# A minibinder against OpuAA

OpuAA is the ATP-binding protein of a glycine betaine transporter, here from Clostridia.

Target sequence: MNTVIEGKDINVKSRERVLLDVKRIGLNKGEIFAVIGPNGAGKSTLLRVMALLQVPQRGEIYFKGEKVARKDRVRIRRKMAVVFQEPLFLNATVLENITLGLKIRGVNQRVAMEKAEYWLERFKAEKLSNRWARSLSGGEAQRVSLARAFALEPEVLFLDEPFSNLDVFIRESLIADFFEALKTTGITTLFITHDLEEVLLFANRVMVLMGGKVVQEGTPLELVENPLTDELKRFIQAWERSKAKMLHLL

Starting minibinder, 65 residues: SMKEELKAFVYRKLKDPAKREKALKVADHSLVFSPGGKASPETIYFFAKYIRDHFFEWVDELANQ

Backbone model:
């Protein structure tokens, strides 16, 4: 059994509205799993439930085949890393922001610093090491946030639209560095995106959420070639028109 | 505030002055922010919760050493 993390019968409600109703989601070891859908479809809620940050009204999470009990959530979450759309930091230097998580996980100071410097270099952010995190630009902040996530050497990585707020040139460079990091580490990954290009670049599998429910799951190619709903067809067509328009302007 | 919450937990759980000093230094770095100021309150909440939960478990581990 290669499944690293699995959610079953996940239900999340806010007051009377169902935000999420997912029968099953499972990530196999080394999979790069994309979640797409319109705003408000429940994507970030699903990520938070799977990353053990939010407790669902119903359903269970399994980690490496074992049901995650409430008392074990923090311990298991230590084997995970989460990257949010807007990077978040402690009021400290870049280096301190990375090494603190490692030290809490029992890594001694010297080893924590070595890991932090290695991953800062992999993301072309080594010159930022002694900068205050408060002083970082958006692109710099996202590079550091990714470096921090990989430095934890997680068993599962969760990313919520990690490239959506970056200008084109910064985005392209960071995507390349991120892809190389995923290739060399093989970390099991779930990422949320609105960009089909990112799905086609990274993902082995894609799940489409609409109205809190799974409307299609499969390979990226299956999604593009055989969309099962009219709404998904319209989404793909809109993306294709936007891509074609950009190419004509070039 | 999250910093005050972390420090209160340290004083409650750790009686050894050396362990307290170690944990309090970590707690002093606990203010969460977004450099661009664009993160939603919900995102800040979940990140802060993530940091707090891991800090509490680490302090419990220190107390049992």
């Amino acid at each position: 059994m290669n499944t690293v993390i699995e959610g079953k019968d996940i239900n999340v409600k806010s007051r009377e509205r169902v935000l999420l109703d997912v029968k099953r989601i499972g990530l196999n070891k080394g999979e790069i799993f994309a979640v797409i859908g319109p705003n408000g479809a429940g994507k970030s809620t699903l990520l938070r439930v799977m990353a053990l940050l939010q407790v669902p009204q119903r359903g269970e999470i399994y980690f490496k085949g074992e049901k995650v009990a409430r008392k074990d959530r923090v311990r298991i979450r230590r084997k995970m890393a989460v990257v949010f759309q807007e990077p978040l930091f402690l009021n400290a230097t870049v280096l301190e922001n990375i090494t603190l998580g490692l030290k809490i996980r029992g890594v001694n100071q010297r080893v924590a610093m070595e890991k932090a410097e290695y991953w800062l270099e992999r993301f072309k952010a080594e010159k930022l090491s002694n900068r205050w995190a408060r002083s970082l630009s958006g692109g710099e902040a996202q590079r550091v946030s990714l470096a921090r996530a990989f430095a934890l050497e997680p068993e599962v990585l969760f990313l919520d639209e990690p490239f959506s707020n970056l200008d084109v040139f910064i985005r392209e460079s960071l995507i390349a560095d991120f892809f190389e990091a995923l290739k060399t580490t093989g970390i099991t990954t779930l990422f949320i995106t609105h960009d089909l290009e990112e799905v086609l670049l990274f993902a082995n599998r894609v799940m489409v959420l609409m109205g809190g429910k799974v409307v299609q799951e499969g390979t990226p190619l299956e999604l593009v070639e055989n969309p099962l709903t009219d709404e998904l067809k319209r989404f793909i067509q809109a993306w294709e028109r936007s891509k074609a328009k950009m190419l004509h302007l070039l | 505030s999250m910093k005050e919450e972390l420090k209160a937990f340290v004083y409650r759980k750790l009686k050894d002055p050396a362990k307290r000093e170690k944990a309090l230094k970590v707690a002093d770095h606990s203010l969460v922010f977004s450099p661009g100021g664009k993160a939603s309150p919900e995102t800040i909440y979940f990140f802060a919760k993530y940091i707090r939960d891991h800090f509490f478990e680490w302090v419990d581990e220190l107390a049992n050493q």

The site on the target comprised a loop from Phe84 to Ala92 and neighbouring surfaces bearing Leu53, Val74, Leu100, Ile104 and several arginines. The binder met it mainly with its third helix and the preceding loop. All structures and changes in binding described here were computed, not measured.

## 1. Phe46Glu and Trp58Glu

Binder Phe46 lay against target Arg48, Leu53 and Gln54, and binder Trp58 against target Ile104. Compared with the starting design, predicted binding was far weaker. No reliable pose emerged, but trading two aromatic rings for charges probably removed useful nonpolar contact.

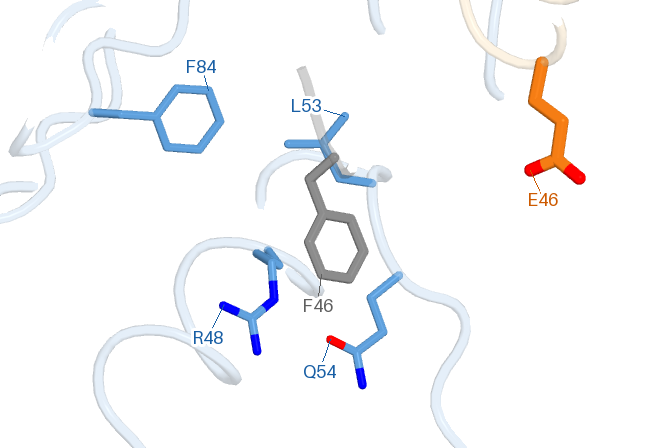
Phe46Glu, overlaid on the earlier pose near target Arg48, Leu53 and Gln54, with the old side chain gray, the new orange and target residues blue. Throughout, dashed lines are the polar contacts of just the one model drawn; only those that persist from model to model count as bonds in the text.

## 2. Val32Tyr and Trp58Lys

This mutant altered binder Val32 and Trp58, which touched target Leu88 and Ile104, respectively. Predicted binding was diminished. The binder could not be placed with confidence, and although a second setback involving Trp58 suggested that its ring mattered, neither mutant isolated it.

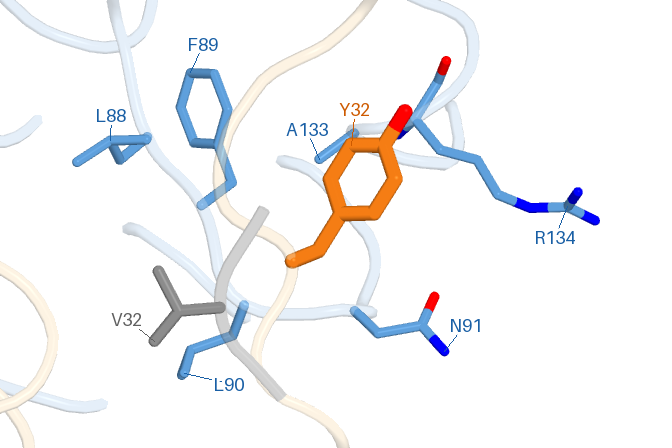
Val32Tyr beside target Leu88, Phe89, Leu90 and Asn91.

## 3. Phe46Gly and His54Glu

Binder His54 rested on target Val74, Arg77 and Arg78, while binder Phe46 covered the target's Leu53 patch. With both swapped, binding was expected to be comparable, and the starting design stayed. Glu54 formed salt bridges with target Arg77 and Arg78, whereas Gly46 made no lasting contact and binder Glu42 lost its bridge to target Arg48. Gains and losses may have cancelled.

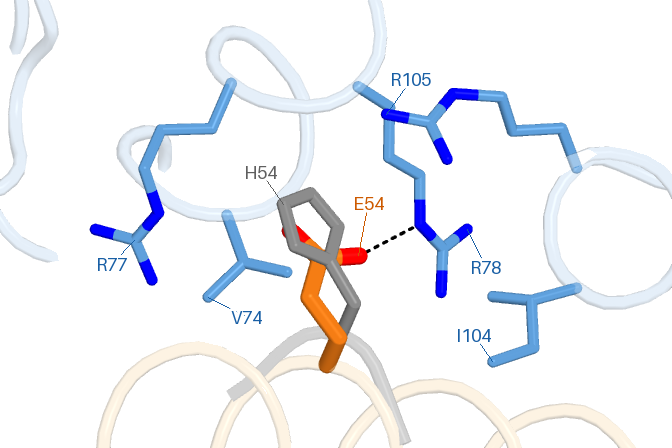
His54Glu among target Val74, Arg77, Arg78 and Arg105.

## 4. Pro35Leu and Asp53Leu

Binder Pro35 touched target Phe89, and binder Asp53 met target Val74 while pairing with Arg77. Against the running best, the swaps were predicted to make a far poorer binder. No dependable pose was found; one plausible cause was that leucine offered the arginine no polar partner.

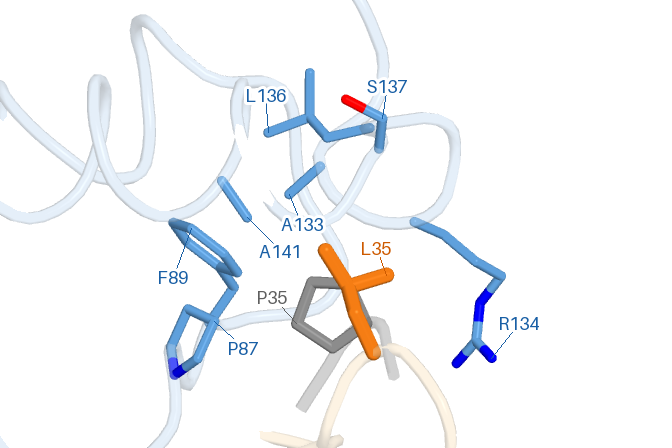
Pro35Leu near target Pro87, Phe89, Arg134 and Leu136.

## 5. Phe46Tyr and Tyr50Asp

Binder Phe46 and Tyr50, a helical turn apart, both touched target Leu53, and the tyrosine also contacted target Arg77 and hydrogen-bonded to Arg105. In the predictions, this mutant performed far better than the running best and replaced it.

Tyr46 kept the old ring's contacts, reached target Phe84 and hydrogen-bonded to Gln54. Asp50 formed a salt bridge with target Arg77. Both the added hydroxyl and an acid among arginines plausibly helped, though their shares could not be separated.

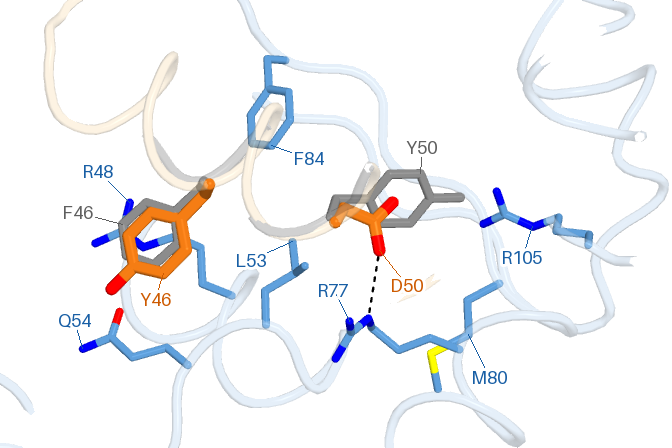
Phe46Tyr and Tyr50Asp with target Leu53, Gln54, Arg77 and Phe84.

## 6. Tyr46Ala and Glu61Trp

Binder Tyr46 spanned target Arg48, Leu53, Gln54 and Phe84, and binder Glu61 paired with target Arg78. The mutant was predicted to stick far less well than the running best. Ala46 reached only target Leu53, and Trp61 found no stable partner. The lost ring, the lost salt bridge or both probably accounted for the decline.

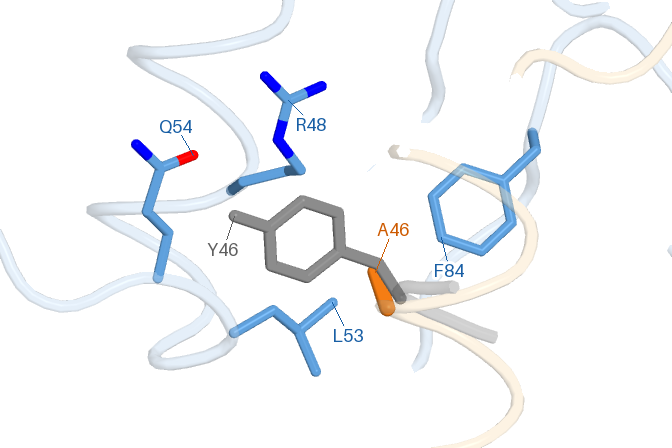
Tyr46Ala facing target Arg48, Leu53, Gln54 and Phe84.

## 7. Pro35Leu and Glu42Asp

Binder Pro35 sat on target Phe89, and binder Glu42 paired with target Arg48. Predicted binding was roughly equivalent to that of the running best, which was retained. Leu35 touched target Arg134 and Leu136 and made a backbone hydrogen bond with Pro87, while the shorter Asp42 lost the salt bridge. Tolerance of Leu35 pointed to Asp53Leu as the likelier liability in mutant 4.

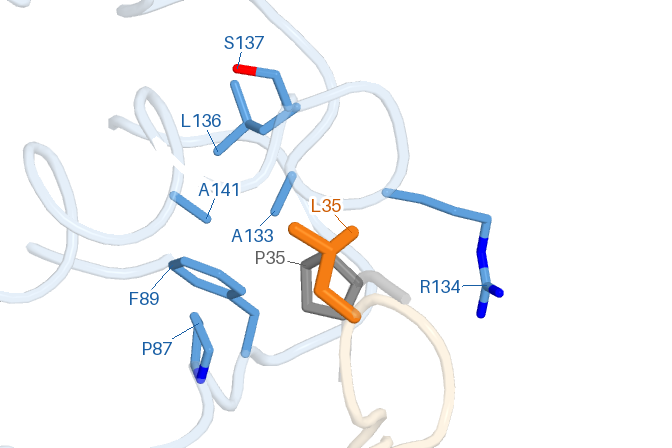
Pro35Leu with target Pro87, Phe89, Arg134 and Leu136.

## 8. Phe33Val and His54Gln

Binder Phe33 lay across target Phe89, Leu90, Asn91, Ala133 and Arg134, and binder His54 now hydrogen-bonded to target Arg105. Modelled binding was essentially unaffected, and neither swap was kept. Val33 covered less surface but preserved a backbone hydrogen bond to target Phe89, perhaps the more important contact. Gln54 found a hydrogen-bond partner in target Arg78.

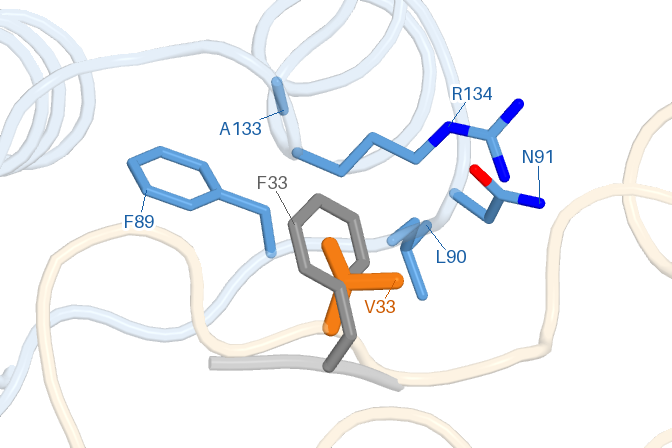
Phe33Val against target Phe89, Asn91 and Arg134.

## 9. Ile44Thr and His54Gln

Binder Ile44 touched target Leu88, and binder His54 sat among target Arg77, Arg78, Ile104 and Arg105. With these swaps, binding was expected to be similar, so the running best stood. Thr44 only grazed target Leu88, suggesting that this contact was peripheral, and Gln54 still leaned on target Ile104 and Arg105.

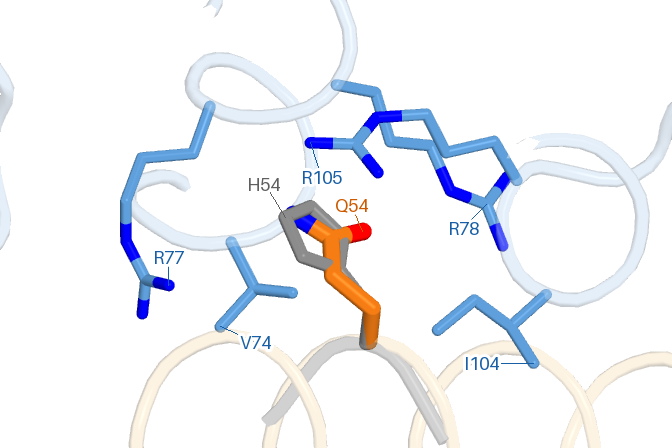
His54Gln among target Arg77, Arg78, Ile104 and Arg105.

## 10. Leu31Ser and Val32Trp

Binder Leu31 touched target Asn91 and shared a backbone hydrogen bond with it, while binder Val32 merely brushed the target loop. The swaps were predicted to leave binding about unchanged and were not carried forward. Ser31 kept the backbone bond, which needs no particular side chain, and Trp32 settled on target Leu88 without evident net benefit.

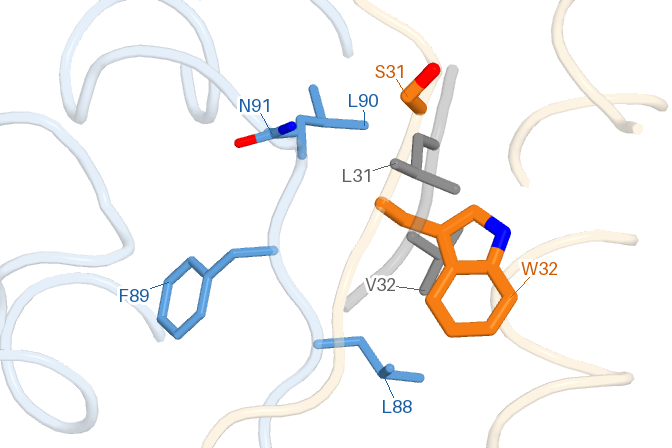
Leu31Ser and Val32Trp along target Leu88 to Asn91.

## 11. Lys49Ile and His54Asp

Binder Lys49 lay near the like-charged target Arg77, and binder His54 bordered target Ile104 and the surrounding arginines. The mutant performed worse than the running best in the predictions. Yet Ile49, though scarcely in contact, removed the like-charge pairing, and Asp54 formed salt bridges with target Arg78 and Arg105. Lost packing at position 54 may have contributed, but the contacts did not clearly explain the result.

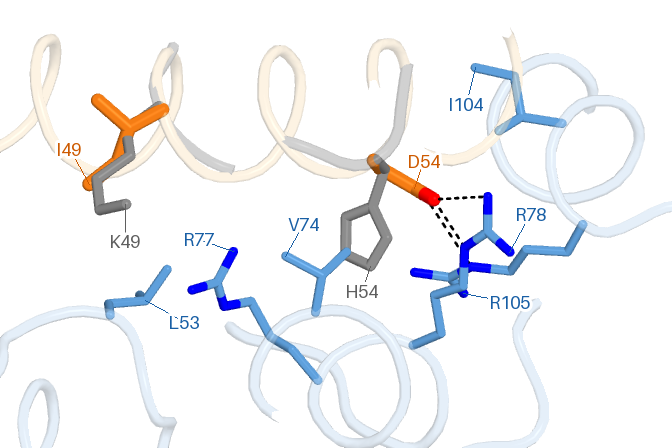
Lys49Ile and His54Asp near target Leu53, Arg77, Arg78 and Arg105.

## 12. Glu42Gln and Asp53Phe

Binder Glu42 and Asp53 formed salt bridges with target Arg48 and Arg77, respectively. The binder bearing both swaps was predicted to hold the target far more weakly, and its pose was uncertain. Since mutant 7 had tolerated losing the first bridge, suspicion again fell on a hydrophobic residue at position 53.

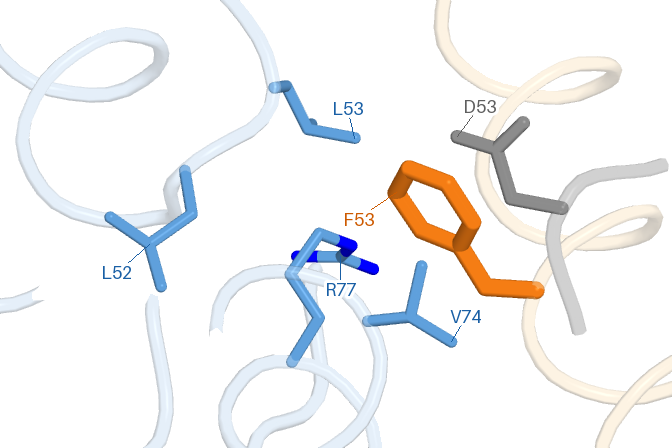
Asp53Phe near target Leu53, Val74 and Arg77.

## 13. Thr43Glu and Glu57Leu

Binder Thr43 touched target Phe84, and binder Glu57 touched target Val74. Predicted binding was stronger, and this mutant became the running best.

Glu43 kept its predecessor's contact and hydrogen-bonded to the backbone of target Gln85 and Glu86. Leu57 spread over target Val74, Arg75 and Arg78. A carboxylate can accept bonds from backbone amides, and leucine suits valine and the aliphatic stems of arginines, so either swap could have supplied the gain.

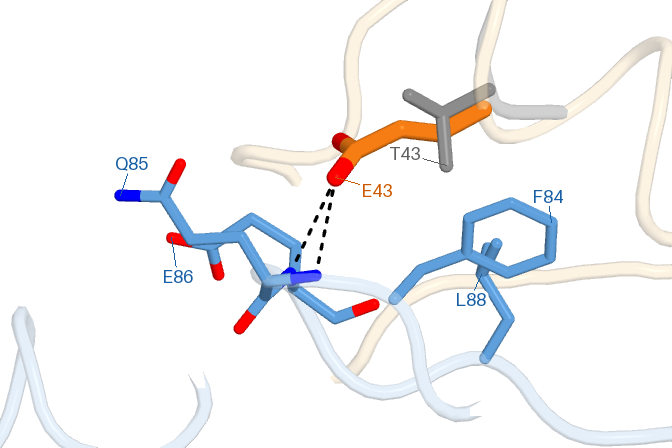
Thr43Glu beside target Phe84, Gln85 and Glu86.

## 14. Val26Met and Phe33Trp

Here the swaps enlarged binder Val26, which met target Leu100 from the second helix, and binder Phe33, on the target loop. Computed binding was diminished. Met26 added contacts with target Lys103 and Ile104. Trp33 kept its backbone bond but no longer packed against target Phe89, Leu90 or Asn91, and binder His29 lost its hydrogen bonds to that asparagine. The extra bulk may have disturbed the fit along the loop.

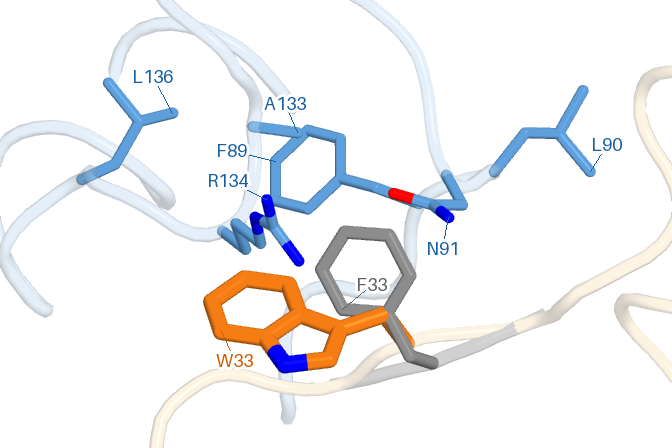
Phe33Trp near target Phe89, Asn91, Ala133 and Arg134.

## 15. Phe33Leu and Lys38Leu

Binder Phe33 reached from target Phe89 to Arg134, and binder Lys38 rested on target Glu86. With leucine at both positions, binding was expected to be comparable, and the running best remained. Each leucine reproduced its predecessor's contacts, suggesting that neither the ring nor the positive charge was essential.

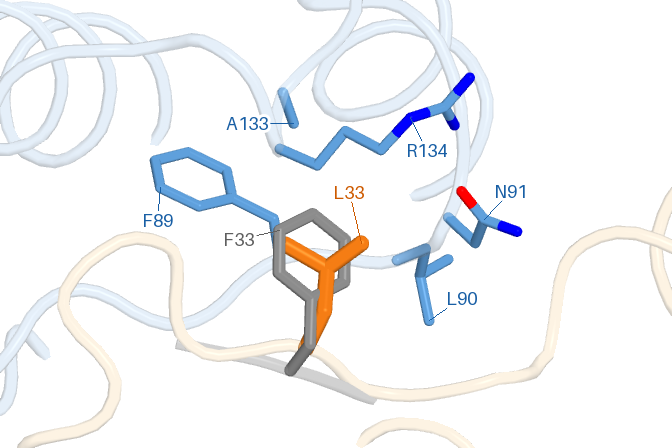
Phe33Leu against target Phe89, Leu90, Asn91 and Arg134.

## 16. Glu42Asp and Asp53Gln

Binder Glu42 paired with target Arg48, and binder Asp53 with target Arg77. The swaps were predicted to leave affinity much the same and were not adopted. Asp42 hardly reached its arginine, but Gln53 touched target Val74 and hydrogen-bonded to Arg77. Position 53 thus appeared to need polarity more than charge.

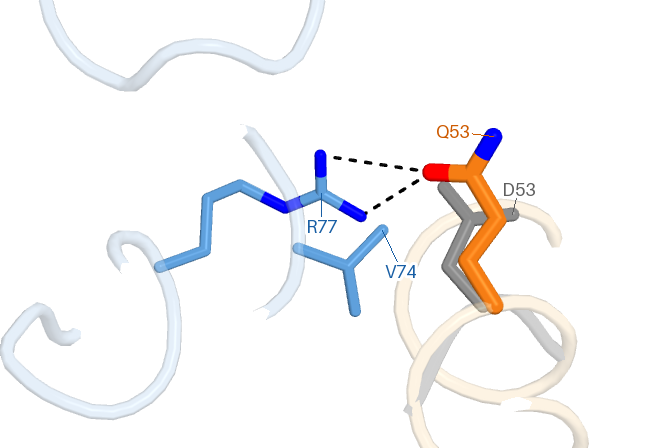
Asp53Gln beside target Val74 and Arg77.

## The resulting design

The best design overall was mutant 13, carrying Thr43Glu, Phe46Tyr, Tyr50Asp and Glu57Leu. It was predicted to bind far better than the start, with a confidently modelled interface.

Final sequence: SMKEELKAFVYRKLKDPAKREKALKVADHSLVFSPGGKASPEEIYYFAKDIRDHFFLWVDELANQ

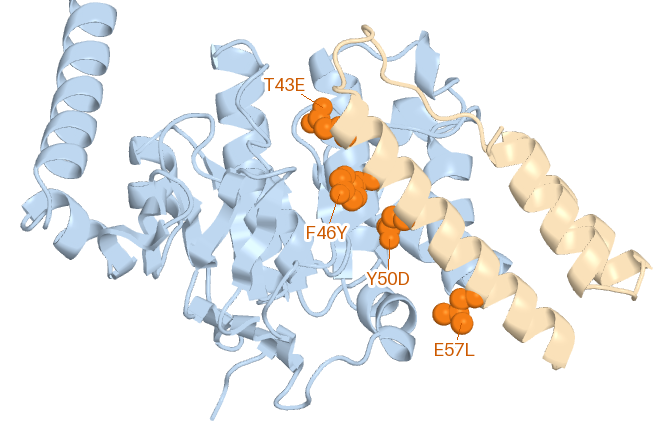
The final complex, with the target pale blue, the binder pale orange and side chains differing from the start as orange spheres.

## What the target wants

The predictions favored a third helix that combined packing with polar partners for the target's arginines. On the binder, this meant tyrosine at 46 together with aspartate at 50, glutamate at 43 together with leucine at 57, a polar residue at 53, and probably tryptophan at 58. The binder's loop held target Phe89 and Asn91 through backbone bonds and accepted phenylalanine, leucine or valine at 33.

Because swaps came in pairs, the cautions remained inferences. The predictions disfavored hydrophobic residues at binder position 53, charges at 58, added bulk at 26 and 33 together, isoleucine at 49 with aspartate at 54, and removal of the ring at 46 without compensating contacts.